Student: What are the two sequences?

Tutor: The target is the DNA sulfur modification protein DndE: MGFRLKTSIQTKEIFEELGSRMNLKPFALCKLAISISLSNSEPIENYESIDNNGLELNRQTITNQYDTLFKTLLEQHAGRHLSDDEYFPNQVKLHIDRGALMLKNRYNYSSNLEHFITQIVQENNNL

The starting binder is a nanobody, numbered sequentially along its chain: QVQLQESGGGLVQAGGSLKLSCTASGLNVLLLTEGWFRQIARKKREFVASILVLNDETNYLDSVKGRFIISRDDAKNTLYLQMNSLKPEDTAVYYCAAGVRYEPSTSPEDYKYWGQGTQVTVSS

The predicted pose of the binder on its target:
């Protein structure tokens, strides 16, 4: 049932800009957005995503073989079990939309892309 | 818990080709750099090729450039090494490796996860 999600239009615009500047694939940006969003301890349920008018993405493209990892990380962040529907598309979309804005903001102040990407991912690899 | 498994090795005559595959399981961390190394008995592991997972940027040992091609299937999360125009000096155990740093590296120390290796033997 949860095979697709749609991002906000803001996320689409951010990913188009960052994908060009960072030479990154859209699914790579999704993974980075989720990763940086997880570093923000504010409950994801408090984030208000404003629309579903952006990119339409398949679950296989977003998480691929990492689906179990991401579900575990989102459950740890939420502090509770997530049903499959609550995990995808609901919370994954929220983390992508929140993370896209966070990526844009931190990229504007980053001087080393490779270090930036490593730090974002390594913050979650200690789980 | 990340486990890497190579396949596709074997015996081949000089001038021939082989394609190695590497699959990953137990993905409890996001892998950002993947590569192939090779080892002749009692020698250090030698870098062969690497790829950055997020943008497919590649790097090669000079002696294999133009003969070997590293690639990925992102949907299957599978790493490949296409080896063409094989020479007897390419004979080695080939290892796939993966790391969590987003940076090209030829150093084995920068790769945290390793497969068990697959033998490639090139006869004259």
């Amino acid at each position: 049932m949860g095979f697709r999600l749609k991002t906000s239009i803001q996320t689409k615009e951010i990913f188009e800009e960052l994908g060009s500047r960072m030479n990154l694939k859209p699914f790579a940006l999704c993974k980075l957005a989720i990763s940086i969003s997880l570093s923000n301890s504010e409950p994801i349920e408090n984030y208000e995503s404003i629309d579903n008018n952006g990119l339409e993405l398949n679950r296989q493209t977003i998480t691929n073989q990492y689906d179990t990892l991401f579900k575990t990380l989102l459950e740890q962040h939420a502090g509770r079990h997530l049903s499959d529907d609550e995990y995808f598309p609901n919370q994954v979309k929220l983390h992508i939309d929140r993370g896209a804005l966070m990526l844009k903001n931190r990229y504007n102040y980053s001087s080393n892309l490779e270090h930036f990407i490593t730090q974002i991912v390594q913050e979650n690899n200690n789980l | 818990q990340v486990q890497l498994q190579e396949s596709g090795g074997g015996l081949v005559q000089a001038g021939g080709s082989l394609k190695l595959s590497c699959t990953a399981s137990g993905l409890n961390v996001l892998l950002l750099t993947e590569g192939w190394f090779r080892q002749i008995a009692r020698k250090k592991r030698e870098f062969v090729a690497s790829i950055l997972v997020l943008n497919d940027e590649t790097n090669y040992l000079d002696s294999v450039k133009g003969r070997f091609i590293i690639s990925r299937d992102d949907a299957k999360n599978t790493l490949y090494l296409q080896m063409n125009s094989l020479k007897p000096e390419d004979t080695a155990v080939y290892y796939c490796a993966a790391g969590v740093r987003y940076e090209p590296s030829t150093s084995p120390e920068d790769y945290k996860y390793w497969g068990q290796g697959t033998q490639v033997t090139v006869s004259s």

Student: Where do they meet?

Tutor: The binder's CDR1 lies against target Gln65, Tyr66 and Val121, CDR2 against Ala28, Leu32 and Ile117, and CDR3 along the helix bearing Glu114 and Thr118. Every structure and outcome here is computed rather than measured. Each step edits the baseline, the best design so far.

Student: What is the expected effect of N28T, L30M and E103S together?

Tutor: They are expected to enhance binding and become the baseline. In CDR1, Asn28 grazes target Leu69, whereas Thr28 rests against Leu127. Met30 keeps leucine's contacts with target Tyr66 and Val121 and adds Lys31 and Phe70. CDR3 position 103 only brushes target Glu114 either way. Flexible methionine may fit better, but no edit can take sole credit.

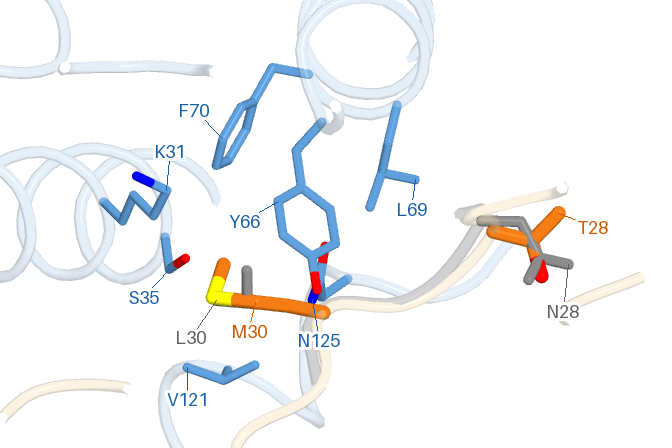
L30M and N28T near target Lys31, Tyr66, Phe70 and Val121, with old side chains gray, new ones orange and target residues blue. Each close-up shows one of several predicted models, with close polar atoms joined by dashes; a bond that most other predictions lack is treated as absent in the text.

Student: Does T28P leave binding intact?

Tutor: No, it is predicted to impair it badly. Threonine's packing on target Leu127 dwindles to a light touch, and binder Arg101 loses its packing on Thr118, although CDR2 gains contacts. Proline's ring may constrain CDR1 awkwardly.

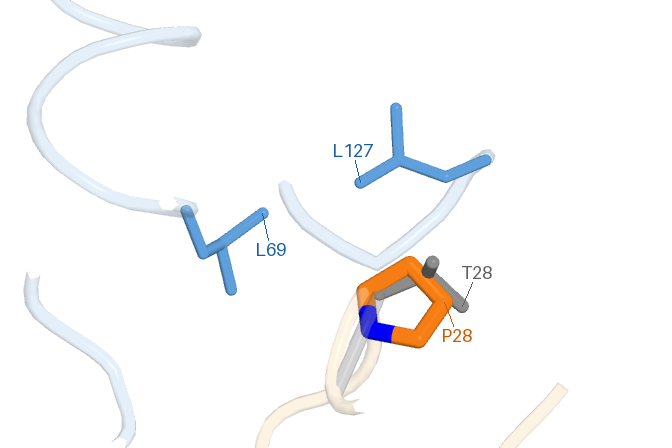
T28P beside target Leu69 and Leu127.

Student: Would ordering L54G give me a better binder?

Tutor: No, a far worse one is predicted. Leu54 in CDR2 sits against target Ala28 and Leu32, and with glycine no reliable binding arrangement emerges. That hydrophobic patch probably needs a nonpolar side chain over it.

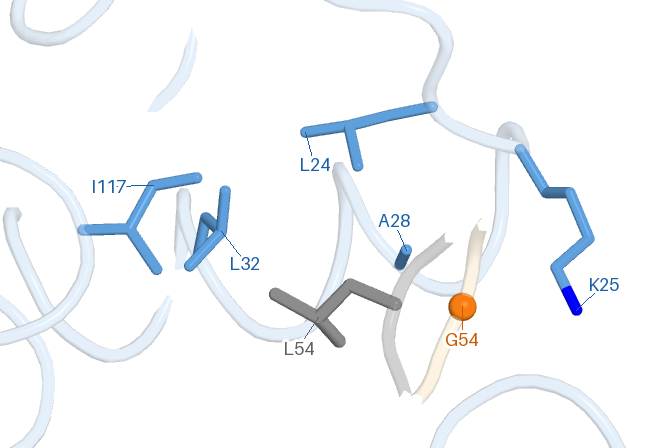
L54G overlaid on the baseline pose, near target Ala28, Leu32 and Ile117.

Student: What should N55D, Y102F and S103G do together?

Tutor: They are expected to diminish binding greatly, leaving the pose uncertain. In the baseline, CDR3's Tyr102 lies against target Glu114 and Ile117 and hydrogen-bonds to Thr118, while Asn55 in CDR2 and Ser103 make only glancing contacts. The added charge, missing hydroxyl or looser backbone could each matter.

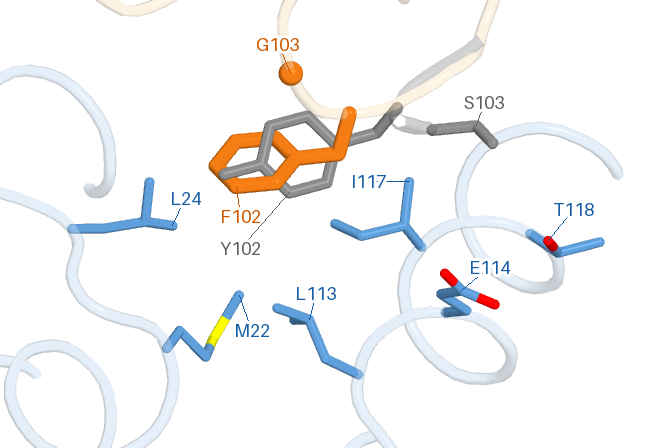
Y102F and S103G near target Glu114, Ile117 and Thr118.

Student: Does binding hold up with P104L?

Tutor: Yes, it is predicted to improve, and this becomes the baseline. Pro104 in CDR3 skims target Glu114, and leucine makes no lasting contact. Elsewhere, binder Asn55 now hydrogen-bonds to the target's Asn23 backbone and packs on Leu24, and framework Asp74 packs on Gln65. The benefit seems indirect, perhaps from letting the loop settle differently.

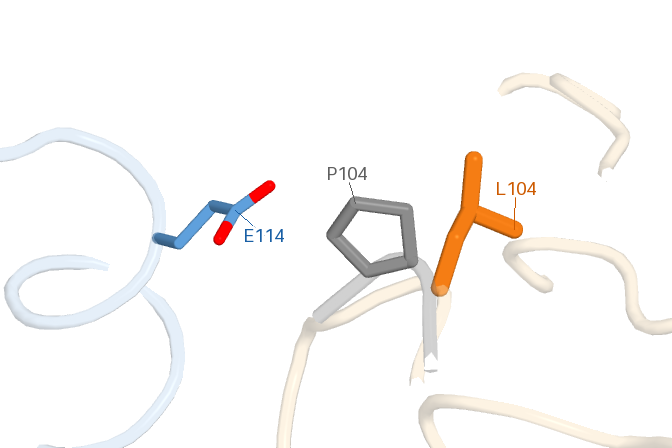
P104L beside target Glu114.

Student: Would V100I give me a better binder?

Tutor: No, a roughly equivalent one is predicted, so the baseline stays. Both side chains at this CDR3 position lean on target Gln122. Isoleucine loses valine's backbone hydrogen bond to it, apparently at little cost.

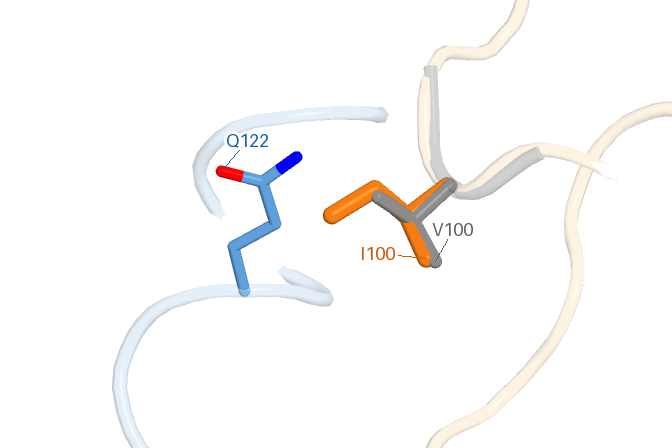
V100I beside target Gln122.

Student: What is the expected effect of S103G alone?

Tutor: Essentially none, and the baseline keeps serine. Either residue just grazes target Glu114. This points toward N55D or Y102F as the trouble in the earlier trio, although the baseline has since changed.

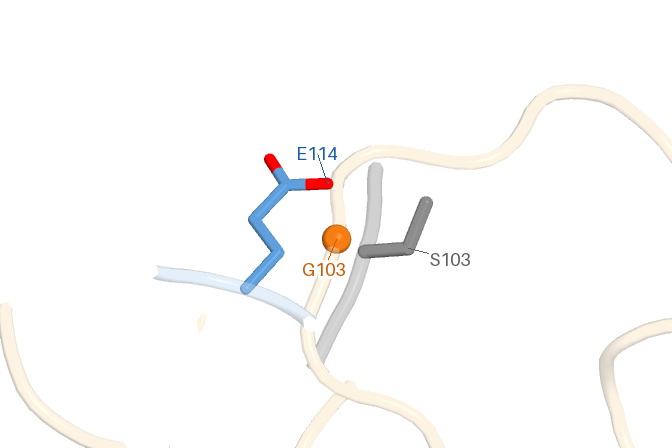
S103G beside target Glu114.

Student: Does E34M leave binding intact?

Tutor: Yes, essentially untouched in the predictions, and the edit is not kept. Neither residue at this CDR1 position has steady contact with the target, which may be why the charge is dispensable. Binder Asp74 loses its packing on Gln65 without evident harm.

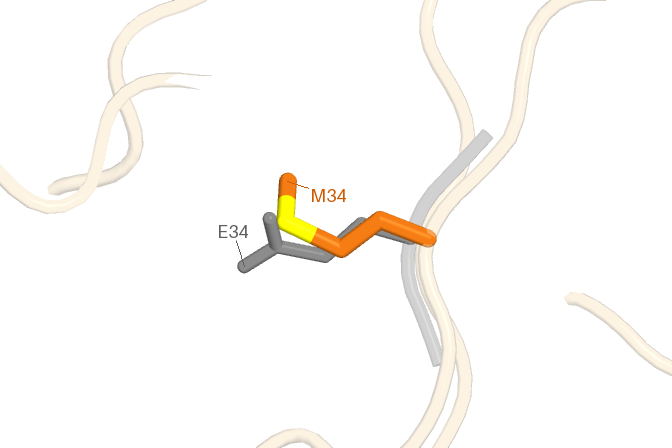
E34M, with no target residue close enough to draw.

Student: Would ordering M30L, N55G and G99N together get me a better binder?

Tutor: No, a much worse one is predicted, with no dependable pose. The edits replace Met30, which touches target Lys31, Tyr66 and Val121, and remove the Asn55 side chain from Asn23 and Leu24. Gly99 in CDR3 has no steady contact, but asparagine might strain the loop. The starting design binds with Leu30 in its model, so that reversal alone seems an unlikely explanation.

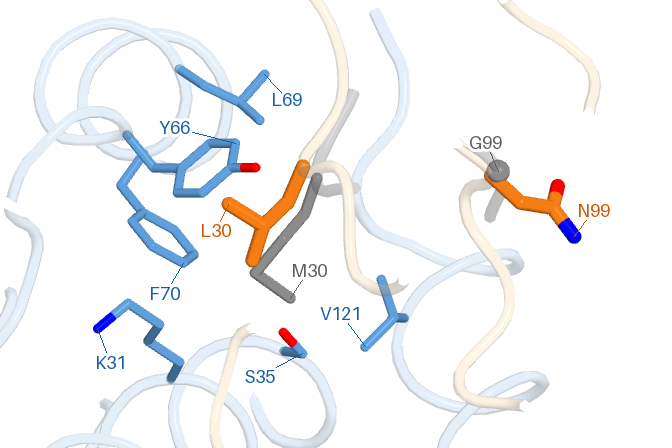
M30L and G99N overlaid on the baseline pose, near target Lys31, Tyr66 and Val121.

Student: How should L32Y, N55R and Y102E affect binding?

Tutor: They are expected to diminish it sharply, and the pose shifts. Binder Tyr32 still meets target Val121, as leucine does. Arg55 trades the Asn23 hydrogen bond for a salt bridge with Glu114 and packing on Ile117. Glu102 keeps only Ile117 of tyrosine's partners, and Met30 leaves Val121. A carboxylate near target Glu114 may be unwelcome, but the edits cannot be separated.

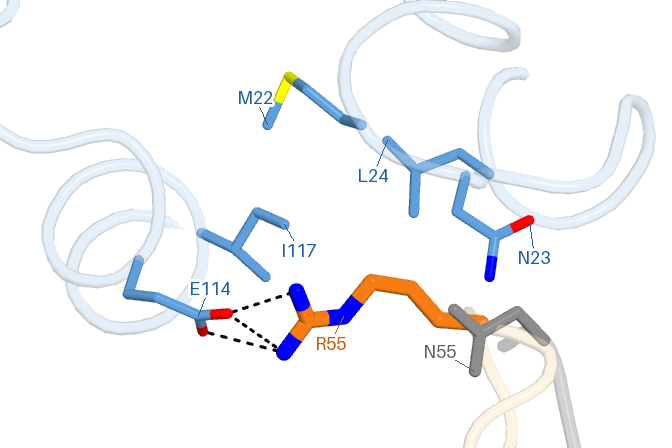
N55R near target Asn23, Leu24, Glu114 and Ile117.

Student: Does binding survive L32A?

Tutor: No, it is predicted to suffer severely. The binder's Leu32, in CDR1, presses on target Val121, which alanine hardly reaches. Binder Met30 also loses Lys31, and Val100 loses Gln122. Leucine's bulk probably helps seat both loops.

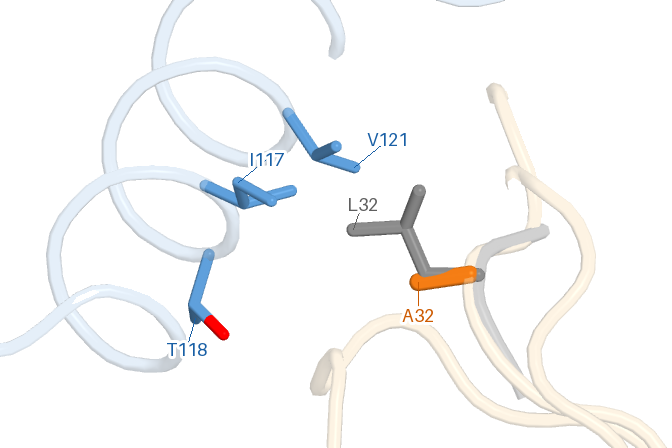
L32A near target Ile117, Thr118 and Val121.

Student: Would T28L, M30N and Y102N make a better binder?

Tutor: No, the prediction is a far worse one that cannot be placed with confidence. In the baseline, Thr28 forms a backbone-to-backbone hydrogen bond with target Leu127, while Met30 and Tyr102 cover Val121 and Ile117. Putting small polar amides on those hydrophobic surfaces is a plausible cause, though T28L may contribute.

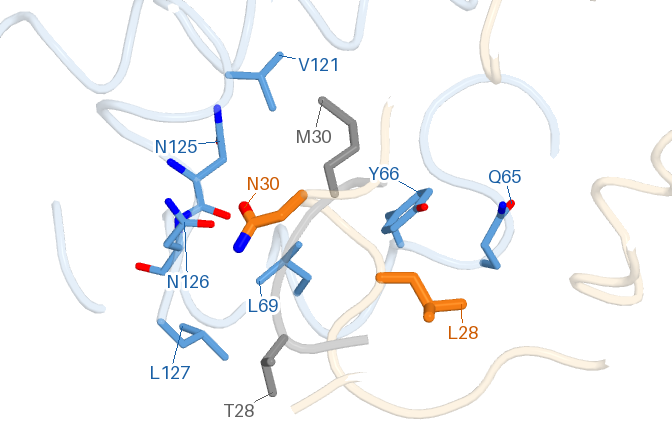
M30N and T28L overlaid on the baseline pose, near target Tyr66, Val121 and Leu127.

Student: What is the expected effect of L31F?

Tutor: A large loss of binding is expected. This CDR1 position keeps its backbone hydrogen bond to target Tyr66. CDR2 gains bonds to target Lys25, while binder Asp74 and Val100 lose contacts that earlier seemed dispensable. The contacts do not really explain the drop.

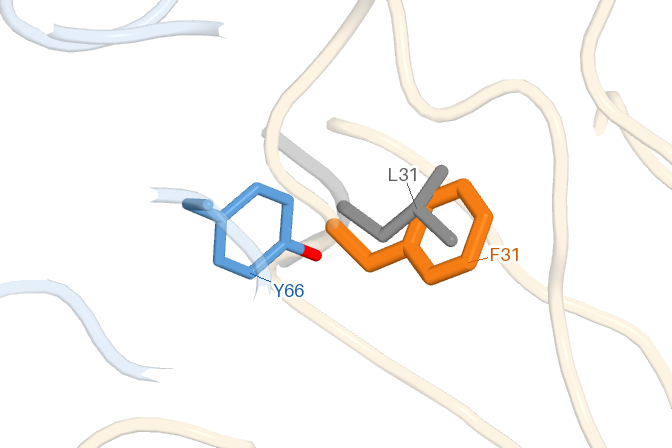
L31F beside target Tyr66.

Student: Does Y102N alone leave binding intact?

Tutor: No, it is predicted to impair it heavily. Asparagine keeps target Ile117 and the backbone hydrogen bond to Thr118 but loses Glu114, and binder Val100 comes off Gln122. The broad aromatic ring seems to matter beyond that hydrogen bond. This edit could account for much of the loss alongside T28L and M30N.

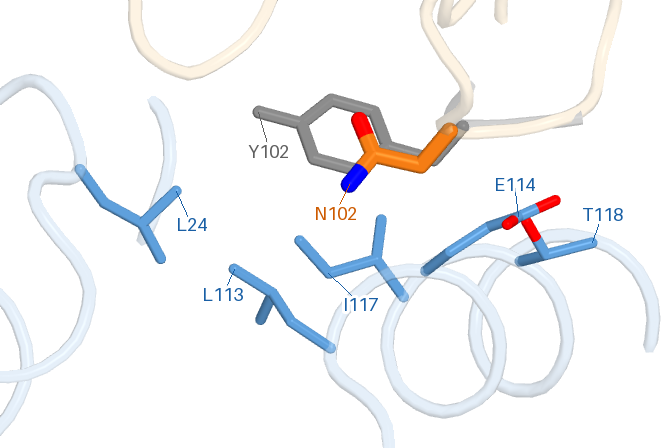
Y102N near target Glu114, Ile117 and Thr118.

Student: Would ordering R101I give me a better binder?

Tutor: No, a worse one is predicted. Arginine and isoleucine at this CDR3 position both merely brush target Thr118 and Gln122. CDR2 gains contacts with Lys25 and Ile117, and binder Asp74 loses its packing on Gln65. These changes offer no clear reason.

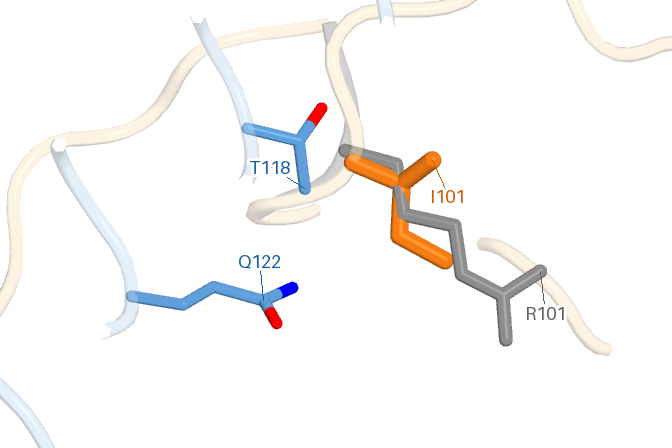
R101I near target Thr118 and Gln122.

Student: What should L54N do to binding?

Tutor: It is expected to weaken it greatly, leaving no trustworthy pose. Asparagine is near leucine's size but offers a polar amide to target Ala28 and Leu32. Taken with L54G, this suggests the patch needs hydrophobic bulk.

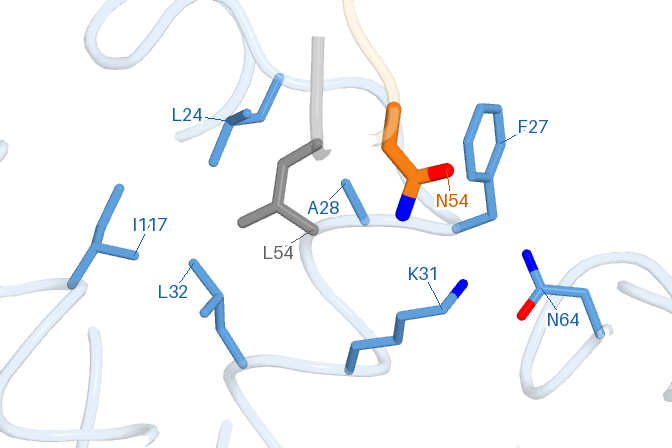
L54N overlaid on the baseline pose, near target Ala28, Leu32 and Ile117.

Student: Do L32T, N55T and S103N together leave binding intact?

Tutor: No, they are predicted to impair it badly. Binder Thr32 still touches target Val121. Thr55 rests on Asn23 and Leu24 without asparagine's hydrogen bond, Asn103 gains one to Glu114, and Val100 loses Gln122. The smaller residue at 32 echoes L32A, but the blame cannot be assigned.

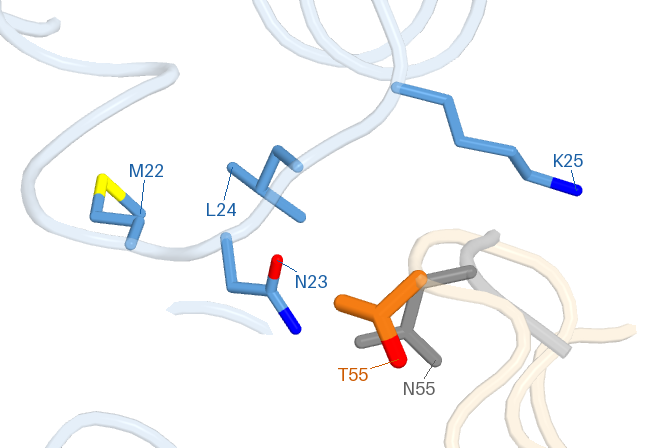
N55T near target Asn23, Leu24 and Lys25.

Student: Which design comes out best?

Tutor: The one carrying N28T, L30M, E103S and P104L, which is predicted to bind far better than the start, with a confidently modelled interface: QVQLQESGGGLVQAGGSLKLSCTASGLTVMLLTEGWFRQIARKKREFVASILVLNDETNYLDSVKGRFIISRDDAKNTLYLQMNSLKPEDTAVYYCAAGVRYSLSTSPEDYKYWGQGTQVTVSS

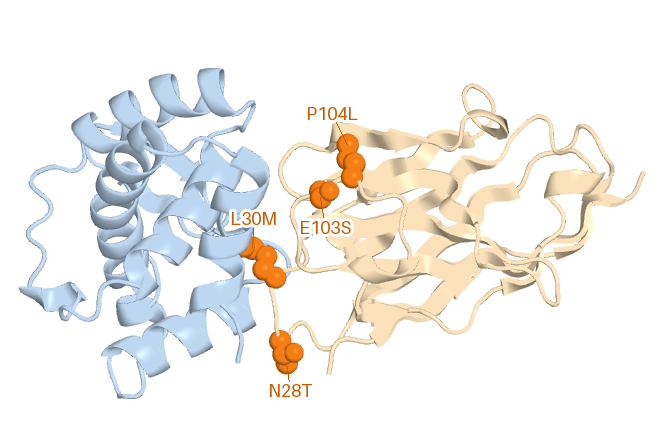
The whole final complex, target pale blue and binder pale orange, with side chains that differ from the start as orange spheres.

Student: So what does this target want from a binder?

Tutor: The predictions favor broad hydrophobic coverage. Single edits support binder Leu32 on target Val121, Leu54 on target Ala28 and Leu32, and aromatic Tyr102 along Glu114 and Ile117. Met30 against target Lys31, Tyr66 and Val121, and Asn55 bonding to the Asn23 backbone, belong to the best design but are never tested alone.

They also favor keeping binder Thr28 beside target Leu127, retaining Leu31 and Arg101, and choosing leucine over proline at 104. Binder positions 34, 100 and 103 tolerate the single edits tried. They disfavor proline at 28, phenylalanine at 31, and small or polar replacements at 32, 54 and 102. Extra bonds to target Lys25 or Glu114 repeatedly appear in designs with weaker predicted binding, so a new polar contact is no substitute for that packing.